The target is an acetyltransferase from Desulfovibrio subterraneus.

Target sequence: MPTNHNTDDIFLQTDRLVLRRMALMDFGELASILQDPDVMYAWEYSFSDDDVMEWMNKCIHLYTTKNLGYFLVSDKTTHEVLGQAALLPTTINGSEYHEIGYIFKKKHWHKGYAFESAQVLLNHAFNSLHLDCVVFEIRPENIASRKVAESLGAKITGSFSKMVKSKPMLHLIYTLTK

Starting minibinder sequence: MSDDSPDDRARRAEIDLALISSMLRLRRIQRLAAEHGSEELREIAKAARRDVRREMKRQGASYLDVFDRYIPDE

Here is the predicted structure of the unmutated complex.
Amino acid sequence: MPTNHNTDDIFLQTDRLVLRRMALMDFGELASILQDPDVMYAWEYSFSDDDVMEWMNKCIHLYTTKNLGYFLVSDKTTHEVLGQAALLPTTINGSEYHEIGYIFKKKHWHKGYAFESAQVLLNHAFNSLHLDCVVFEIRPENIASRKVAESLGAKITGSFSKMVKSKPMLHLIYTLTK
Amino acid sequence: MSDDSPDDRARRAEIDLALISSMLRLRRIQRLAAEHGSEELREIAKAARRDVRREMKRQGASYLDVFDRYIPDE
Repeated sequence: MPTNHNTDDIFLQTDRLVLRRMALMDFGELASILQDPDVMYAWEYSFSDDDVMEWMNKCIHLYTTKNLGYFLVSDKTTHEVLGQAALLPTTINGSEYHEIGYIFKKKHWHKGYAFESAQVLLNHAFNSLHLDCVVFEIRPENIASRKVAESLGAKITGSFSKMVKSKPMLHLIYTLTK
Repeated sequence: MSDDSPDDRARRAEIDLALISSMLRLRRIQRLAAEHGSEELREIAKAARRDVRREMKRQGASYLDVFDRYIPDE
């Protein structure tokens, strides 16, 4: 199957990155991110193929209903998939918010990709969607993700336990207001 | 499919996503039934999965071969 990128698939761009909508043909690339235990250690469980398909299916549904979700992040020049980044609706303790998330392949860490992706998503959230705030839901031990949120100006405003495969997992809530 | 309208393509895509979601739920139900020792529920879920897969084939979904590659029929 061809892997060419249609301009309709592009959600946002930065100086060096393309954030694009994933399609079912991207299963292998998404699996390489979600099934890497070094990348996904903070989730404390292994993603099965069913879990990857469910993630992808929900994202594709969000594209059509909200024009939001997780987007594959690729190098603008090489077209290599580096990771994924998200702007998506979330509910925390019964209240609705929008969250920014980022998950990058380990070999691409410490190159500013998460910050660059989160920044363009933040600009979209505030300037195109006119949102008043965004949140980041980050496990306390995920120091790198916390530093990215802090560098964007987000501050800890609380915490909550999220049920993941029947296990309560503490998350910090970082909030960034417009 | 012979449809070339953007609305018809979008509707077919929504149908395909619903079928995939149904398949994944039925696989989960079948797994839970096996874990709890309910052979009747396991067989019902398995039969429902066959029905959903038959509908996926009837729809001629462009990504059915991708689905089958990663989510095999058992």

No experiment stands behind the structures or binding outcomes described here; all are computed predictions.

The first step is F67M, and predicted affinity goes down sharply. F67, in the binder's third helix, rests against target M53, whereas the variant has no reliable placement on the target. Methionine is also hydrophobic, but its flexible chain may be a poor substitute for a broad, rigid ring here. The starting design remains the current lead.

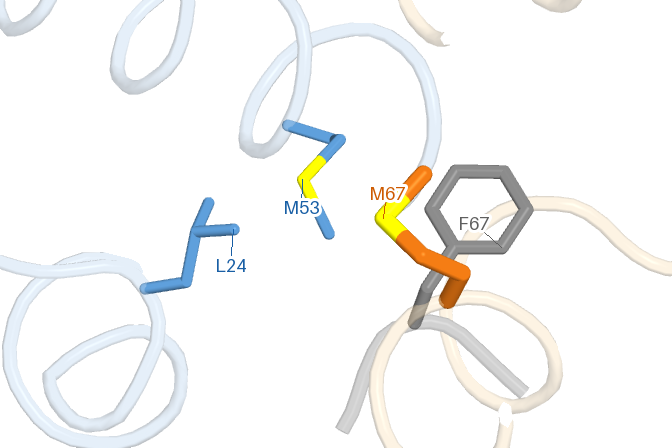
F67M overlaid on the earlier pose near target L24 and M53, with the old side chain gray, the new one orange and target residues blue. Here and below, any dashes link polar atoms that lie close in one sampled model; the text follows the consensus of the predictions, so the two can differ.

If R25F/A61G is tested, it should come out ahead of the current lead. Neither position, in the binder's first helix and a loop respectively, touches the target steadily before or after. Binder I71 gains a contact with target F27, but the contacts do not reveal how either replacement contributes. Both are carried forward.

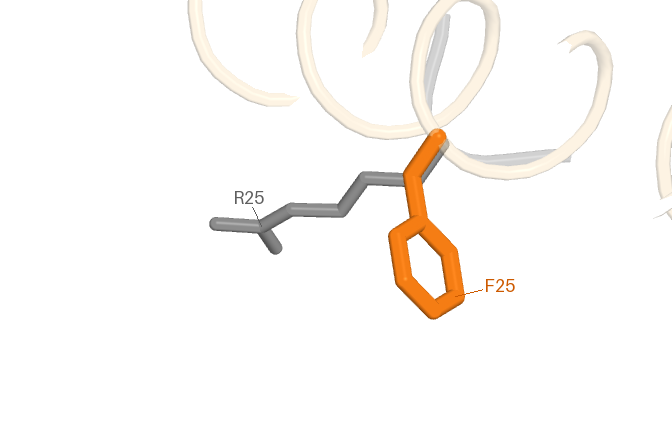
R25F, with no target residue close enough to be drawn.

Y63M/I71K is a large predicted loss for binding. In the current lead, third-helix Y63 lies against target L24, and I71, in the loop just beyond, meets target F27, D49 and M53. The variant cannot be placed with confidence. Losing the ring or bringing a charge to a partly nonpolar patch could each be responsible.

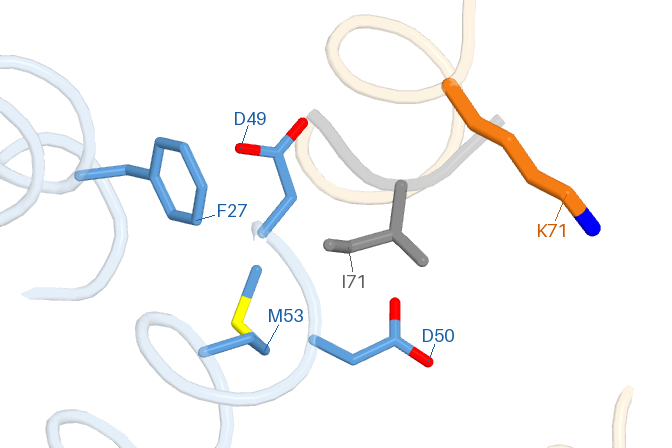
I71K overlaid on the earlier pose, with target F27, D49, D50 and M53.

With E14Q/A18L, the modelled grip on the target loosens greatly, and no dependable pose emerges. In the first helix, binder E14 hydrogen-bonds to target H61 and T64, while A18 has no steady partner. Glutamine may weaken those bonds by removing the charge, or leucine may crowd its surroundings; the pair does not separate these possibilities.

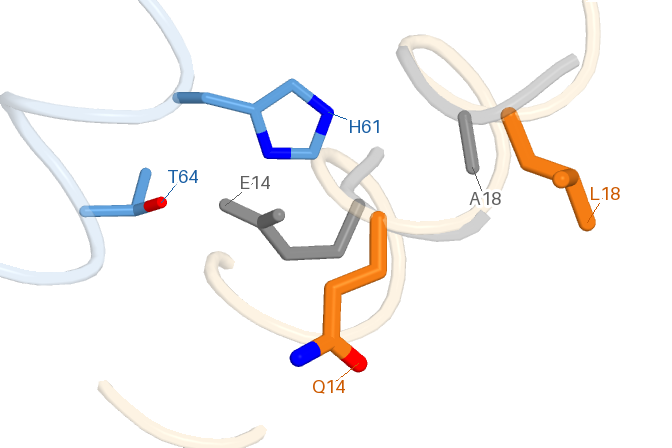
E14Q/A18L overlaid on the earlier pose, with target H61 and T64.

Predicted affinity for I20N/R28Y falls steeply. On the first helix, binder I20 sits against target L24 and N57, and R28 forms a salt bridge with target E54. The variant's position is uncertain. Asparagine makes a hydrophobic contact polar and tyrosine removes the bridge's positive charge, so either could account for the drop.

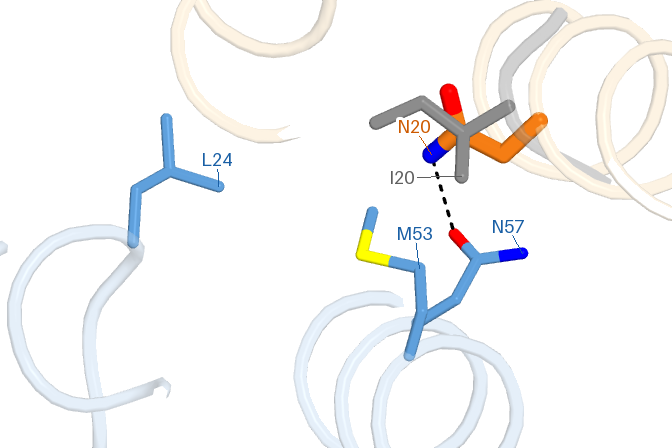
I20N, with target L24, M53 and N57.

I71F is expected to come out far behind the current lead. Binder I71 fits against target F27, D49 and M53, but with phenylalanine there the binder finds no convincing position. The larger ring probably cannot use the same space in this arrangement.

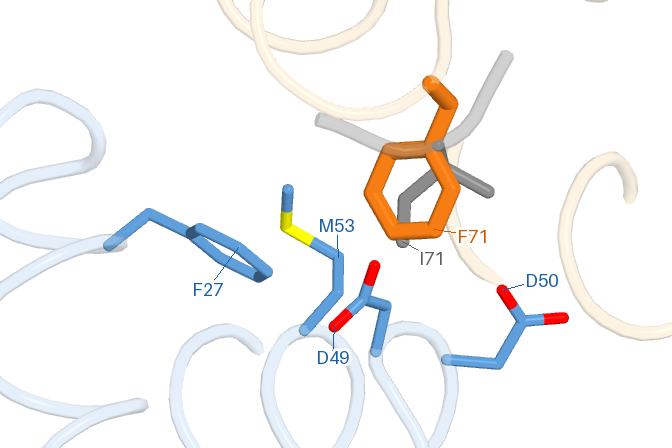
I71F, with target F27, D49, D50 and M53.

M56S is a major loss for computed binding, leaving the pose unresolved. Binder M56, in the second helix, has no steady target contact in the current lead, so the contacts do not explain this. One possibility is that small, polar serine removes support from the binder's own fold.

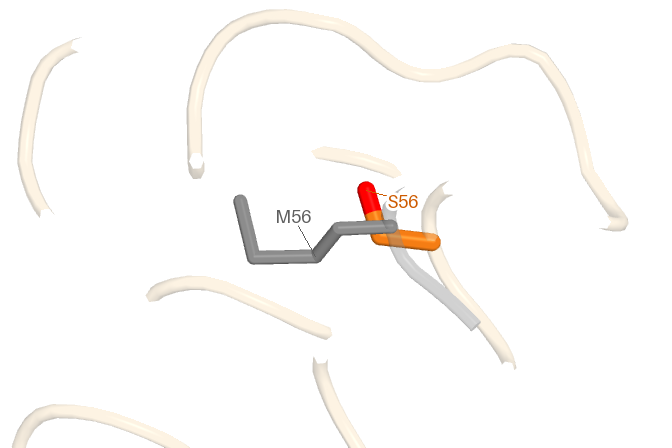
M56S overlaid on the earlier pose, with no target residue near enough to show.

The predicted grip of L17M/R27V is much looser, with no trustworthy pose. On the first helix, binder L17 nestles against target N57, I60 and H61 and makes a backbone hydrogen bond with N57, while R27 forms a salt bridge with target D50. Valine cannot supply that bridge and methionine alters the fit, but their separate costs are unknown.

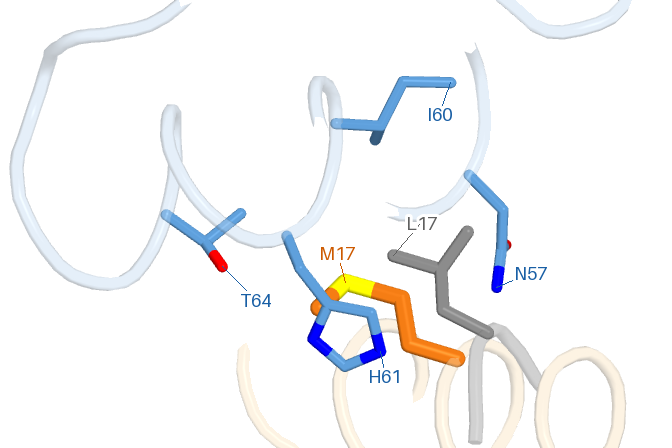
L17M overlaid on the earlier pose, with target N57, I60, H61 and T64.

Predicted affinity for Y70F goes up substantially. Binder Y70, at the end of the third helix, touches target F27; F70 keeps that contact and adds target M25. Removing the hydroxyl plausibly lets the ring settle into these nonpolar surroundings. The gain comes despite the loss of binder E14's hydrogen bonds to target H61 and T64 and binder R28's bridge to target E54. The current lead is now R25F/A61G/Y70F.

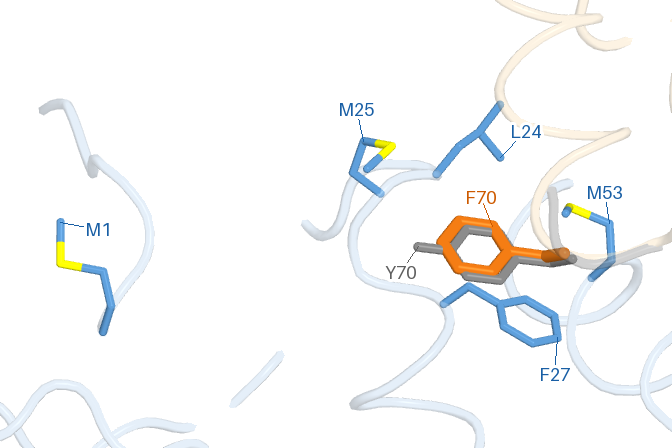
Y70F, with target M1, L24, M25, F27 and M53.

Tried on this background, I71F should finish ahead of the current lead. F71 gives up isoleucine's contacts and has no steady target partner, and the pose shifts. Binder F70 now lies against target F27, D49, D50 and M53, much of the patch I71 had occupied, and binder D16 gains a hydrogen bond to the backbone of target L24.

The shift has apparent costs. Binder L17 loses its backbone bond to target N57, and binder L24 and F67 leave target D50 and M53, respectively. Like charges also approach, binder D4 near target D8 and binder R9 near target R21. Still, I71F is carried forward. Its earlier background differed only in having Y70, which suggests that F71 helps indirectly, by favoring a pose that suits F70.

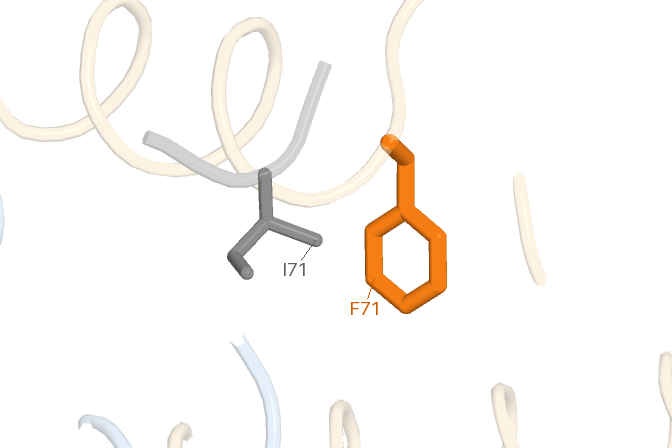
I71F, with the old binder overlaid on the new pose and no target residue close enough to be drawn.

G60P is predicted to be roughly binding-neutral. Neither glycine nor proline in this binder loop contacts the target steadily, and the loop seems to tolerate the stiffer residue. The current lead keeps G60.

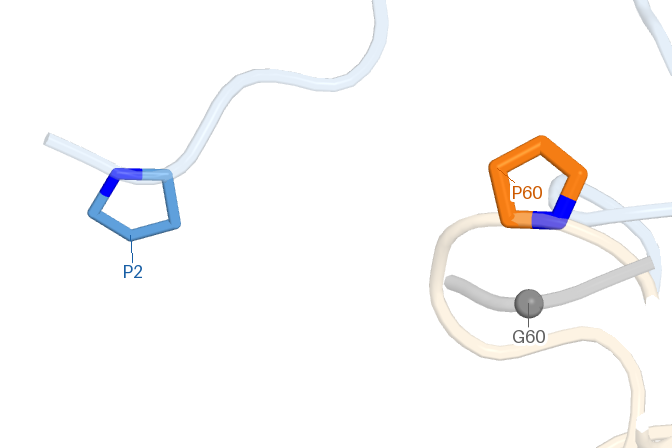
G60P, with target P2.

Y63L loosens the modelled grip severely. Binder Y63 covers target L24 and M25, while the leucine variant has no credible placement. Together with the earlier Y63M pair, this suggests that hydrophobicity alone is insufficient and that tyrosine's size or flat ring matters.

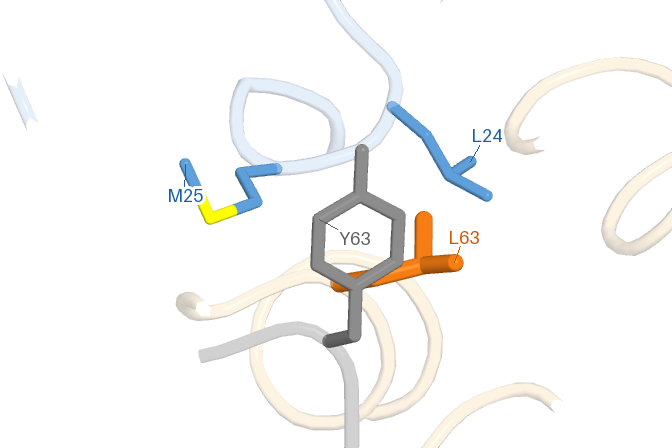
Y63L overlaid on the earlier pose, with target L24 and M25.

Predicted affinity for D16S/S62F drops markedly, and the pose becomes uncertain. First-helix D16 touches target L24 and hydrogen-bonds to its backbone, while S62, in a binder loop, only grazes target M25. Serine may be too short to keep the bond, or phenylalanine too bulky for the edge of the interface.

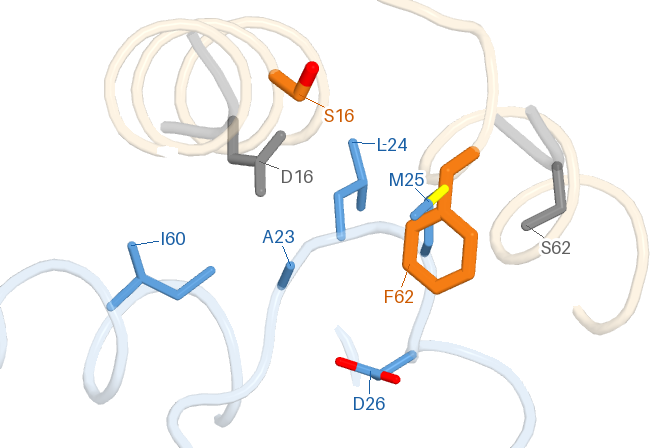
D16S/S62F overlaid on the earlier pose, with target A23, L24, M25, D26 and I60.

If R9Q is tested, it should come out about level with the current lead. Binder R9, early in the first helix, lies against the likewise positive target R21. Q9 instead hydrogen-bonds to the backbone of target D8 and touches target D9. The exchange looks favorable, but charges at an exposed edge may matter little. R9 stays.

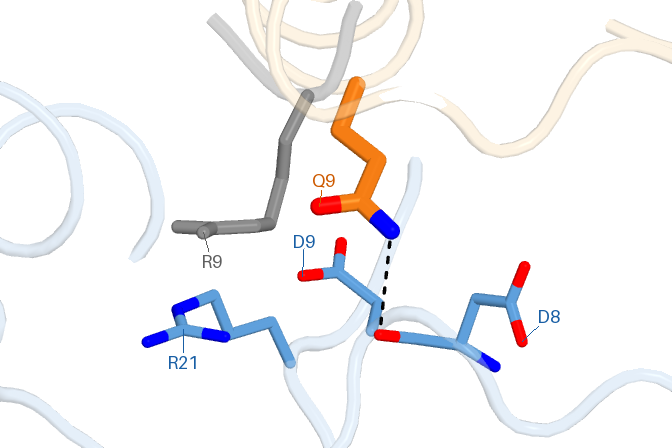
R9Q, with target D8, D9 and R21.

L24E is a predicted loss for binding. Binder L24, in the first helix, leans on target M53, whereas E24 merely brushes target N57. Binder I20 also loses target M56, and binder R27 no longer lies snugly against target D50. Binder S62 gains a hydrogen bond to the backbone of target M25, while binder D4 nears the like-charged target D9. Glutamate probably suits neither the nonpolar methionine nor the nearby acidic target D50 and E54, and L24 is retained.

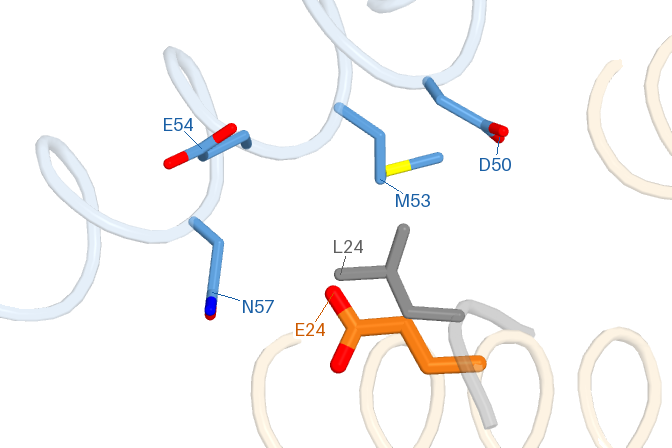
L24E, with target D50, M53, E54 and N57.

The computed grip of M23W weakens drastically. Binder M23, also in the first helix, tucks against target L24 and M53, but the variant cannot be positioned reliably. Tryptophan's rigid double ring is likely too large for a space that a flexible methionine fills.

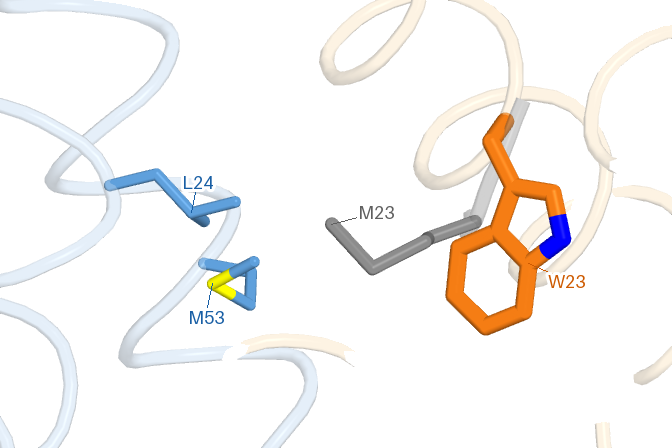
M23W, with target L24 and M53.

Predicted affinity for L17V/F70Y goes down by a wide margin. Binder V17 keeps leucine's contacts with target N57, I60 and H61 and adds a backbone bond with N57. Binder Y70, however, keeps only target F27, losing D49, D50 and M53. The pose shifts: binder E14 regains its bonds to target H61 and T64, binder S21 bonds to target N57, and the like-charge pairs separate, but binder D16 loses its bond to target L24.

The added hydrogen bonds evidently do not compensate. Restoring Y70 beside F71 recreates the pairing that fared badly before, making it the likelier cause, although L17V is never tried alone.

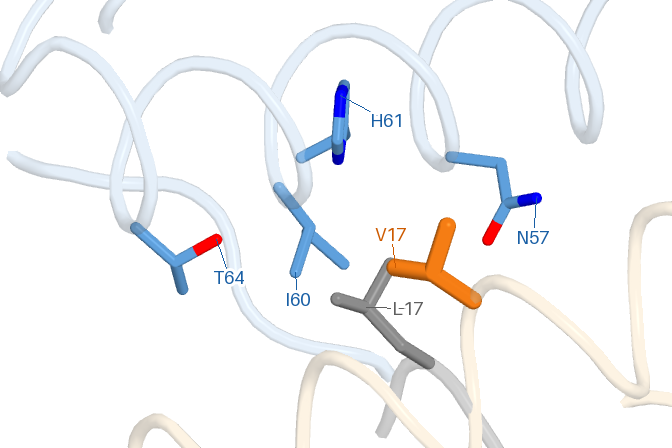
L17V, with target N57, I60, H61 and T64.

R31K/F70M is expected to finish about even with the current lead. On the first helix, binder K31 preserves arginine's salt bridge to target D50. Binder M70 still meets target F27, D49 and M53, though not D50, and binder V66 loses target M25. In this combination, a positive charge at 31 and a sizeable nonpolar side chain at 70 appear sufficient. Neither replacement is carried forward.

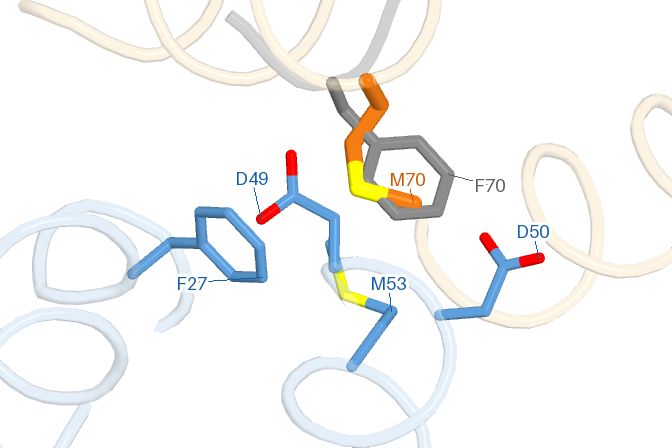
F70M, with target F27, D49, D50 and M53.

The best design overall is R25F/A61G/Y70F/I71F, with a confidently modelled interface and far better predicted binding than the start.

Final sequence: MSDDSPDDRARRAEIDLALISSMLFLRRIQRLAAEHGSEELREIAKAARRDVRREMKRQGGSYLDVFDRFFPDE

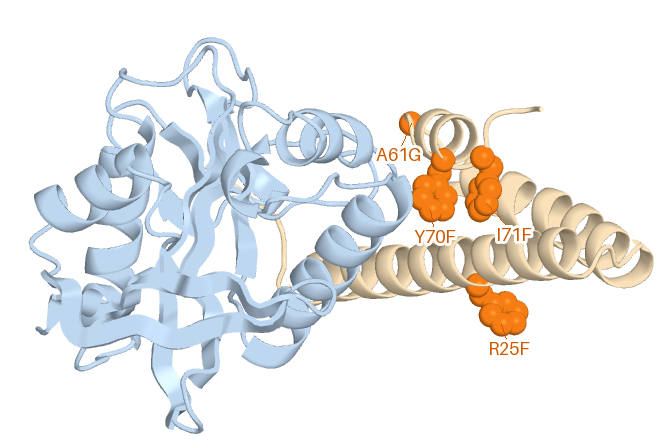
The final complex, with the target pale blue, the binder pale orange and side chains that differ from the start shown as orange spheres.

The predictions favor a binder that covers target L24, M25, F27 and M53 with well-fitted, largely nonpolar side chains. Binder position 70 suits phenylalanine, with methionine tolerated alongside K31, and phenylalanine at 71 helps with F70 but hurts with Y70. Position 63 favors tyrosine, 23 a slender methionine and 24 leucine. Binder L17 and I20 extend the interface along target M56, N57, I60 and H61, while L19, M56, V66 and R69 add contacts around target L24 and F27. The favored design also has positive side chains at binder 27 and 31 facing target D50, and D16 bonded to the backbone of target L24, though none of these is varied alone.

The predictions argue against tyrosine at binder 70, leucine at 63, tryptophan at 23 and a negative charge at 24. They also disfavor serine at 56 and methionine at 67, each tried only before the pose shifted. Extra hydrogen bonds and relief of peripheral charge repulsion appear to count for less than a close fit to the target's hydrophobic patch.